Scientist: A loop glycine, flanked by a leucine and a pair of glutamates, marks this site on the bacterial ribonuclease VapC. The binder is a 78-residue minibinder.

Target sequence: MIVVDSSVWIDYFTGKNSPGVEKLDSLLGEELLAIGDLILVEVLQGFRADKDFRQARKLLLSLTVVNMLDTTIALKSAANFRTLRKKGITVRKTIDAIIATYCIENKITLLHSDKDFHPFHKYLKLKSAVAGT

Starting binder: GEEERRTKRQIAETKQLLKTLPEQREAHVSMWNIFLAQGADAGDDAAAEARGRRKFDRAEKRHKKRLAELQAKNKALQ

A model of the two together, with the target as the first chain:
């Protein structure tokens, strides 16, 4: 199972041709793809037109949806944030730490186009679908 | 044992993949149309639809065959 991050979904819905979107295309039909509940928030809140919002909502809810945050993940996410800070790395968004921690703890690969995930890959064993990221 | 648990997990994942395959096909067609629209109009929707259908028909056959193989393996492990 591969979780697809909002950075890739946003590139997809805005028509940006990125390595993340190209990888998503190659995985369609080949792998079980999932979207996190937190990722739904990030993607859907960005739509201004109701028609586009409804279309994106229908598509994303037709995929496998996972609930990313509970007390266990919250505690581990906080610990991971503190670990990276001790290494001189400030995680910019709390939501990224939660998403990364969910994937680490469940041994799920994350497909993303957001360099902010790189420290979780480098230091905390996050599996990334795009090599080196 | 571990082999049985792995096989049952692979069965469940393959079943879920087959269940979500129509939605993945829709996503693929939409992304293909976005790539073409950077230099093309909506007039190519039928061609994009046909390419997506063929890709996902082949994928469906592959995963159905894989599921049957996994189910036979699981039965043999019982």
């Amino acid at each position: 199972m591969i979780v697809v991050d909002s950075s890739v979904w946003i590139d997809y819905f805005t028509g940006k041709n990125s390595p993340g979107v190209e990888k998503l295309d190659s995985l369609l039909g080949e792998e079980l793809l999932a979207i996190g509940d937190l990722i739904l928030v990030e993607v859907l809140q960005g739509f201004r037109a109701d028609k586009d919002f409804r279309q994106a909502r229908k598509l994303l809810l037709s995929l496998t949806v996972v609930n990313m945050l509970d007390t266990t993940i919250a505690l581990k996410s906080a610990a991971n944030f503190r670990t990276l800070r001790k290494k001189g790395i400030t995680v910019r968004k709390t939501i990224d730490a939660i998403i990364a921690t969910y994937c680490i703890e469940n041994k799920i690969t994350l497909l993303h186009s957001d360099k902010d995930f790189h420290p979780f890959h480098k230091y905390l064993k996050l599996k990334s679908a795009v090599a080196g990221t | 044992g571990e082999e049985e648990r792995r096989t049952k997990r692979q069965i469940a994942e393959t079943k879920q993949l087959l269940k979500t395959l129509p939605e993945q096909r829709e996503a693929h067609v939409s992304m293909w149309n976005i790539f073409l629209a950077q230099g093309a109009d909506a007039g190519d929707d039928a061609a994009a639809e046909a390419r997506g259908r063929r890709k996902f028909d082949r994928a469906e056959k592959r995963h159905k065959k894989r599921l049957a193989e996994l189910q036979a393996k699981n039965k043999a492990l019982q």

How do they meet?

Colleague: That glycine is the target's Gly29. Binder helix 1 runs past it, reaching from the target's Leu32 to its Tyr12 and Gly15, while helix 2 meets the target's Leu28, Gly29 and Glu30. All structures and outcomes here are a model's predictions, and none is a laboratory measurement.

Scientist: What does the first round, Q24A, do?

Colleague: Computed binding goes up, making this the current lead. In helix 1, Gln24 touches the target's Leu28 and hydrogen-bonds to its Gly29 backbone. Alanine keeps only the leucine contact, and helix 2 loses some packing too. Perhaps a small, helix-favoring residue suits this close approach better.

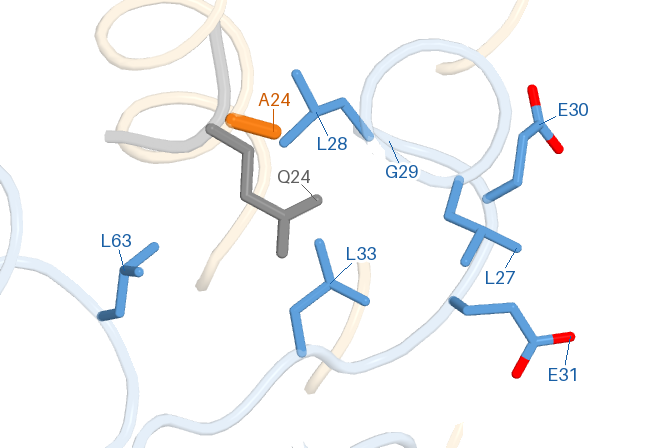
Q24A near the target's Leu28 and Gly29, with the old side chain gray, the new one orange and target residues blue. Throughout, dashed lines are the polar contacts of just the one model drawn; some don't hold up in repeat predictions, and the text doesn't count them.

Scientist: With Ala24 in place, what about Q16F and L21Q together?

Colleague: The pair underperforms badly in silico. In the lead's helix 1, Gln16 rests against the target's Leu32, and Leu21 against its Gly29. The model cannot place the variant reliably, and either mutation could be responsible.

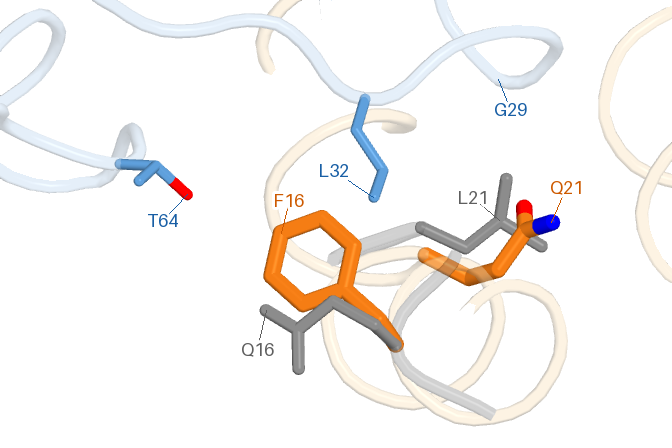
Q16F and L21Q overlaid on the earlier pose, near the target's Gly29, Leu32 and Thr64.

Scientist: And H28Y with A72K?

Colleague: They are expected to hurt. Binder residue 28 trades a hydrogen bond with the target's Asp25 for packing on its Leu28, and binder Glu23 loses touch with the target's Ser62. Residue 72, in helix 2, has no lasting contact either way. The lost hydrogen bond may matter, but neither mutation is isolated.

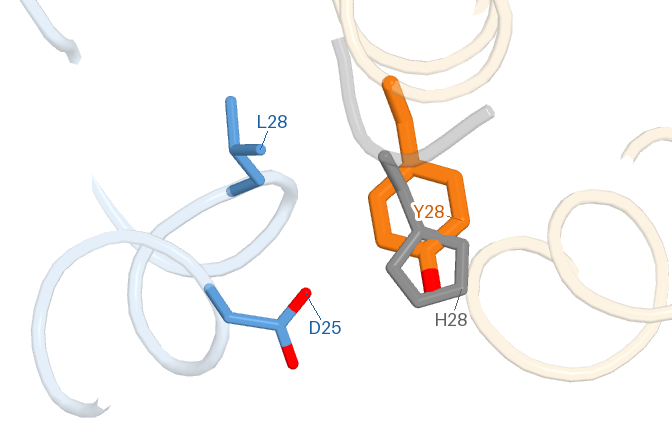
H28Y beside the target's Asp25 and Leu28.

Scientist: How does L17Q fare?

Colleague: Computed binding goes down sharply. The lead's Leu17, in helix 1, lies along the target's Glu30, Glu31 and Leu32, whereas the glutamine variant has no dependable placement. A polar amide probably matches the carbon-rich parts of that loop poorly.

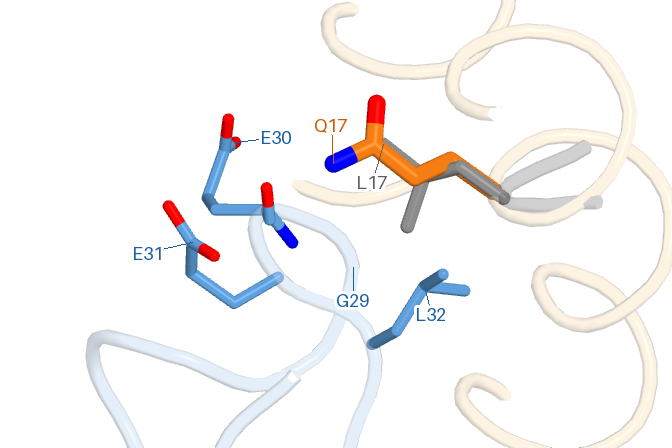
L17Q overlaid on the earlier pose, along the target's Gly29 to Leu32.

Scientist: What about L17F at the same position?

Colleague: It is far less likely to bind, by the model, and its position on the target is unresolved. Phenylalanine is hydrophobic too, so shape seems to count: a rigid ring may not fit where leucine does.

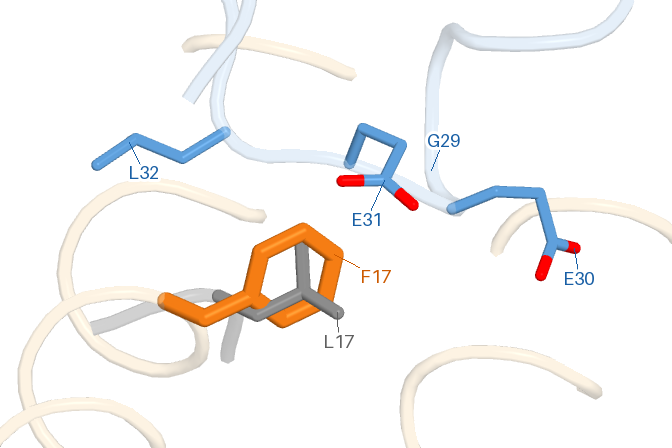
L17F beside the target's Glu30, Glu31 and Leu32.

Scientist: And L17V?

Colleague: It underperforms in silico, though less severely, again without a trustworthy pose. Valine stays aliphatic but may be too short to reach along the loop. These replacements suggest that leucine's size and chemistry both matter, and Leu17 stays.

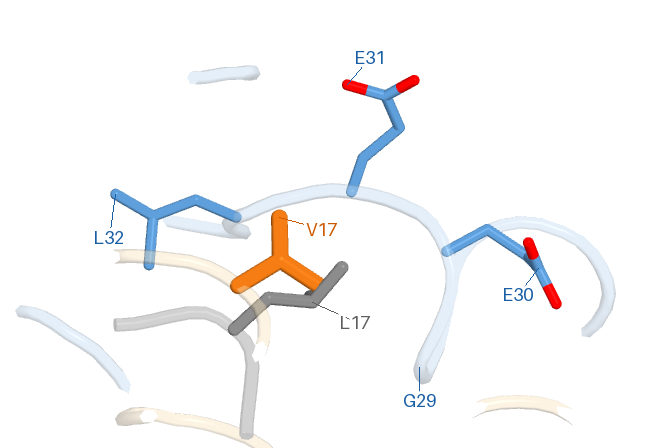
L17V facing the target's Gly29 to Leu32.

Scientist: What happens with I34F?

Colleague: It is expected to reduce affinity greatly. Ile34, late in helix 1, sits against the target's Phe13. The variant gives no reliable contacts to inspect, so crowding by the ring is only a guess.

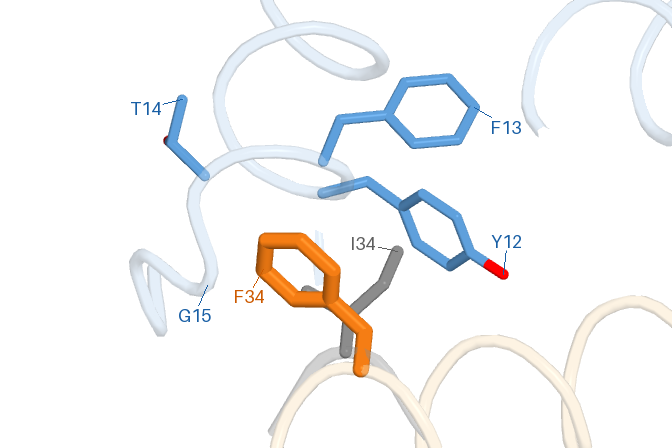
I34F overlaid on the earlier pose, near the target's Tyr12 to Gly15.

Scientist: What does F56Y do in helix 2?

Colleague: Computed binding goes down. The lead's Phe56 covers the target's Leu28 and Gly29, and with tyrosine the docking becomes uncertain. The added hydroxyl may be costly to bury without a partner.

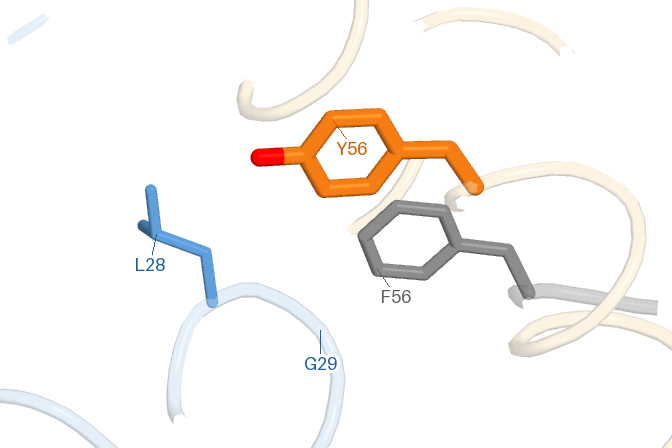
F56Y beside the target's Leu28 and Gly29.

Scientist: How about E23Y?

Colleague: It outperforms the current lead in silico and is carried forward with Ala24. Glu23 touches only the target's Ser62, while tyrosine also lies against Lys58 and Leu59 on that helix, whose carbon atoms plausibly suit a broad ring. Binder Gln16 and Thr20 gain hydrogen bonds to the Ser62 backbone, and Lys19 gains contact with that serine, although Phe56 loses its packing.

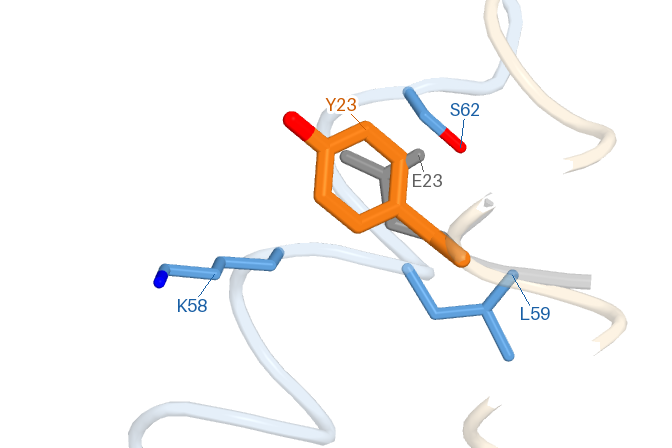
E23Y near the target's Lys58, Leu59 and Ser62, with the old binder overlaid on the new pose.

Scientist: What comes of Q16Y with L17K?

Colleague: Together they are expected to hurt a great deal. In the lead, both positions touch the target's Leu32, with Gln16 also bonding to its Ser62 backbone and Leu17 meeting its Glu31. No convincing complex emerges for the variant. Losing Leu17 could be enough, given earlier rounds, but the tyrosine's share is unknown.

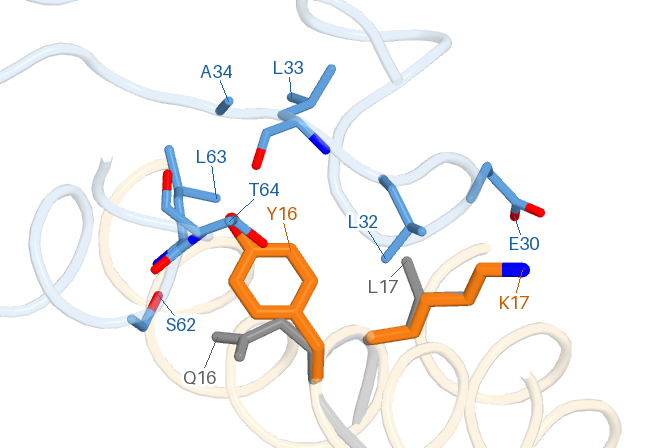
Q16Y and L17K overlaid on the earlier pose, near the target's Glu30, Leu32 and Ser62.

Scientist: And T20L?

Colleague: Computed binding goes down steeply. Binder Thr20 hydrogen-bonds to the target's Ser62 backbone and nestles against its Leu63. Leucine is larger and lacks the hydroxyl, and either difference might explain why the model finds no firm placement.

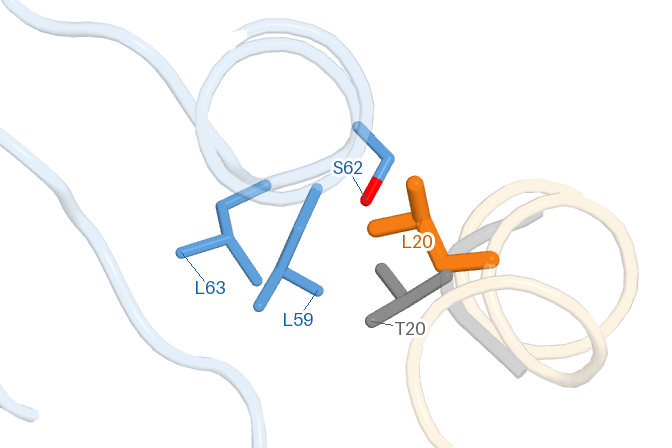
T20L overlaid on the earlier pose, near the target's Leu59, Ser62 and Leu63.

Scientist: What about its neighbor, L21F?

Colleague: That design is much less likely to bind, by the model, and cannot be placed with confidence. Binder Leu21 rests on the target's Gly29. Glycine lets a partner come right up to the backbone, which may leave little room for a ring.

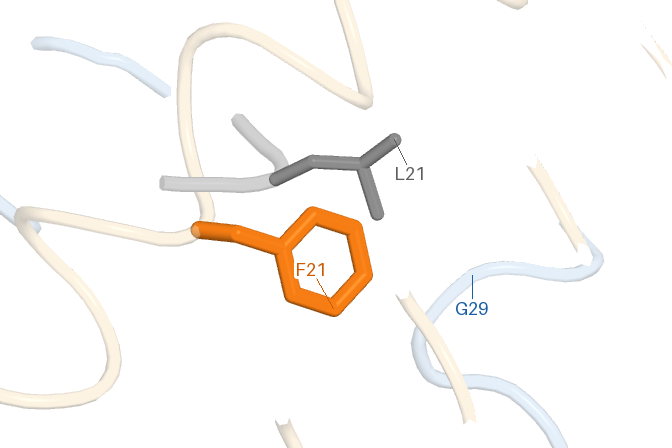
L21F beside the target's Gly29.

Scientist: How does F35R turn out?

Colleague: It is expected to enhance affinity, and it joins the current lead. Binder Phe35 only grazes the target's Gly15, whereas arginine settles against both Gly15 and Asn17. A long, flexible side chain with a polar tip probably suits this polar loop better.

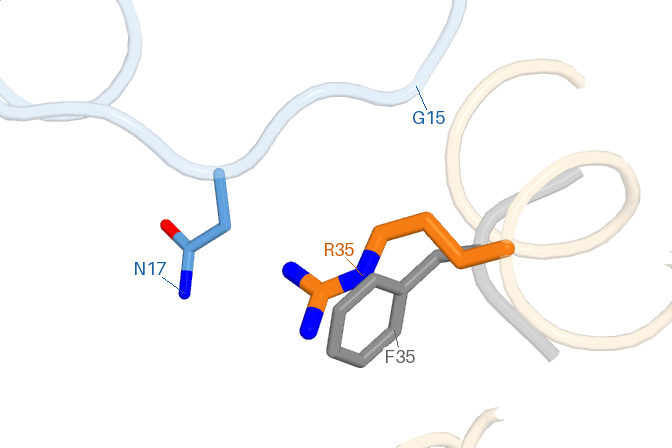
F35R beside the target's Gly15 and Asn17.

Scientist: And K19D?

Colleague: Computed binding is about unchanged, so the lead keeps Lys19. Lysine leans on the target's Ser62, which aspartate hardly reaches. Binder Thr20 gains a hydrogen bond to that serine, and Gln16 exchanges its packing on the target's Leu32 for hydrogen bonds to Thr64 and the Leu63 backbone. The gains and losses may cancel.

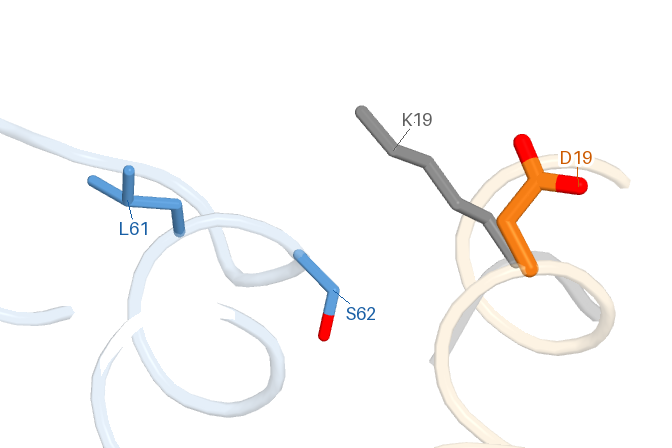
K19D near the target's Leu61 and Ser62.

Scientist: What do K55L and R62G do in helix 2?

Colleague: They underperform by a wide margin in silico. Lys55 hydrogen-bonds to the target's Asp25 backbone, and Arg62 forms a salt bridge with its Glu30. Afterward, leucine merely brushes Glu30 and glycine holds no contact. Removing positive charges beside acidic residues is a likely cost, and glycine may also loosen the helix, but the effects cannot be separated.

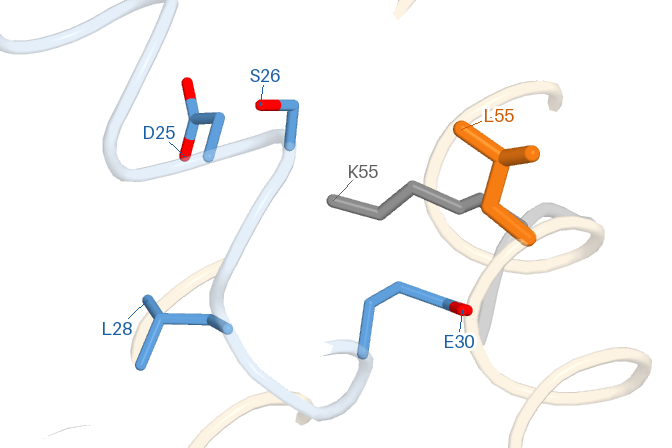
K55L near the target's Asp25, Leu28 and Glu30.

Scientist: What about E13R in helix 1?

Colleague: It is expected to reduce affinity. Arginine retains the glutamate's contact with the target's Leu32, adding a salt bridge to its Glu31 and a hydrogen bond to its Glu30 backbone. Binder Leu17 also touches more of that loop. These contacts look favorable and do not explain the result.

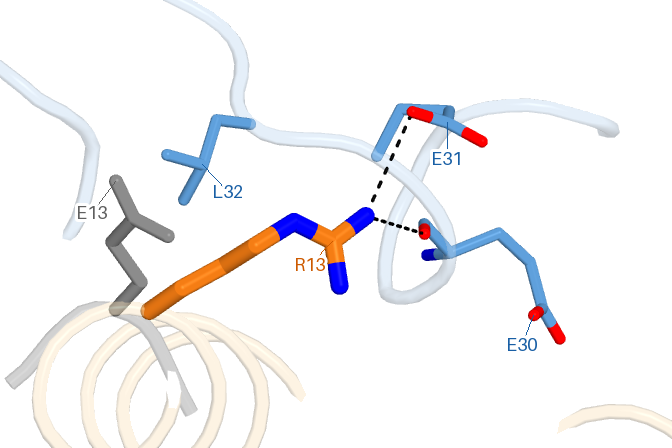
E13R beside the target's Glu30, Glu31 and Leu32.

Scientist: How do I34K and D45V fare?

Colleague: Computed binding goes up, and both enter the current lead. Ile34 by now only skims the target's Phe13, Thr14 and Gly15. Lysine lies against Phe13 and Thr14 and forms a salt bridge with the target's Asp52, though binder Ala27 loses contact with the target's Tyr12. Residue 45, in helix 2, has no persistent contact in either form. Lysine offers the visible explanation, but the gain belongs to the pair.

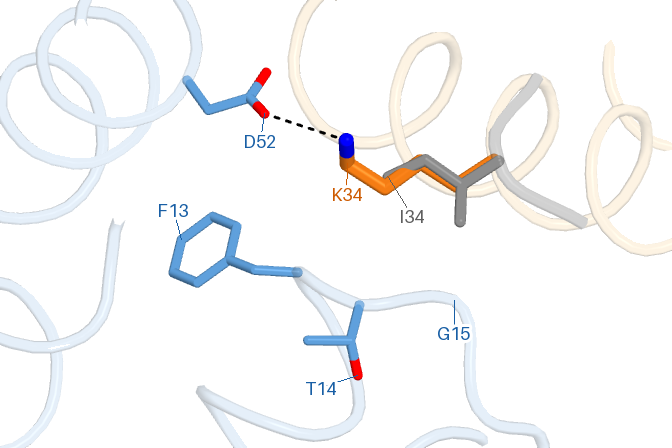
I34K near the target's Phe13, Thr14 and Asp52.

Scientist: And L17Q with Q38E?

Colleague: The variant is less likely to bind, by the model, and is set aside. Leu17's packing on the target's Glu31 and Leu32 fades to a glancing touch. Binder Gln38 hydrogen-bonds to the target's Thr14 backbone, and glutamate, lacking the amide donor, loses that bond. Binder Lys55 also gives up a salt bridge with the target's Asp25 while bonding to its Leu28 backbone, and Gln16 gains contact with the target's Leu63. Either mutation could contribute.

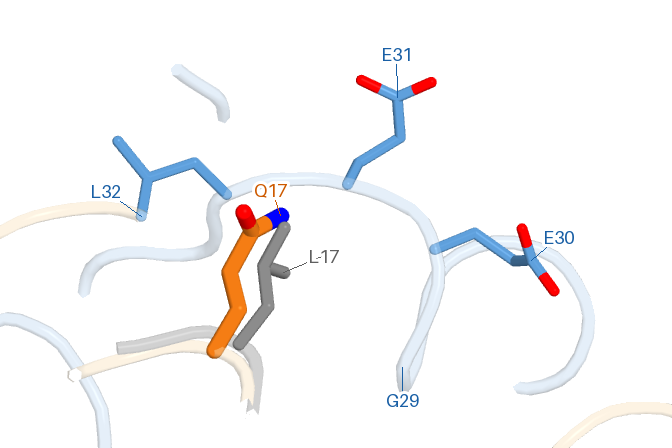
L17Q beside the target's Gly29 to Leu32.

Scientist: Which design comes out best overall?

Colleague: The one carrying E23Y, Q24A, I34K, F35R and D45V. It far outperforms the start in silico, and its interface is predicted with confidence.

Final binder: GEEERRTKRQIAETKQLLKTLPYAREAHVSMWNKRLAQGADAGDVAAAEARGRRKFDRAEKRHKKRLAELQAKNKALQ

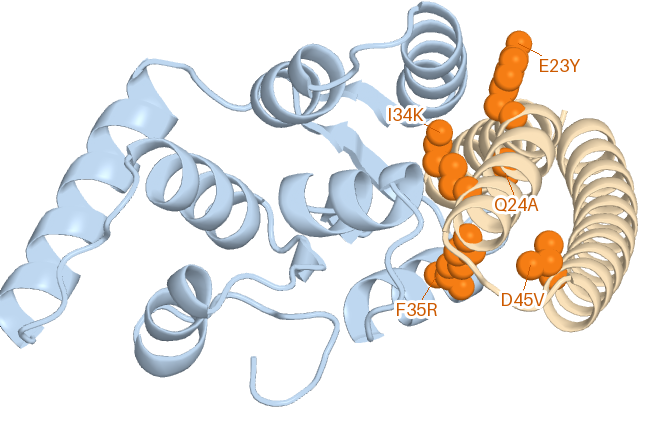
The final complex, with the target pale blue, the binder pale orange and side chains that differ from the start as orange spheres.

Scientist: So what does this target want from a binder?

Colleague: The predictions favor an interface carried mostly by helix 1. Along the target's Leu28 to Leu32 loop, they prefer closely sized aliphatic side chains: binder Leu17, Leu21 and a small Ala24. Nearby, binder Gln16 and Thr20 supply hydrogen bonds to the target's Ser62 backbone, and aromatic Tyr23 covers its Lys58 and Leu59.

Farther out, they favor long polar or positive residues. Binder Lys34 pairs with the target's Asp52, Arg35 bonds to the backbone of its Gly15 and Lys16, and Gln38 to that of its Thr14. From helix 2, Lys55 and Arg62 meet the target's Asp25 and Glu30. Support for binder positions 16, 34, 38, 55 and 62 rests on contacts and paired mutations, so it is less direct.

The predictions argue against replacing Leu17, putting phenylalanine at 21 or 34, leucine at 20 or tyrosine at 56, and stripping those helix 2 charges together. They also caution against assuming that any added salt bridge helps, since E13R makes one and computed binding still goes down.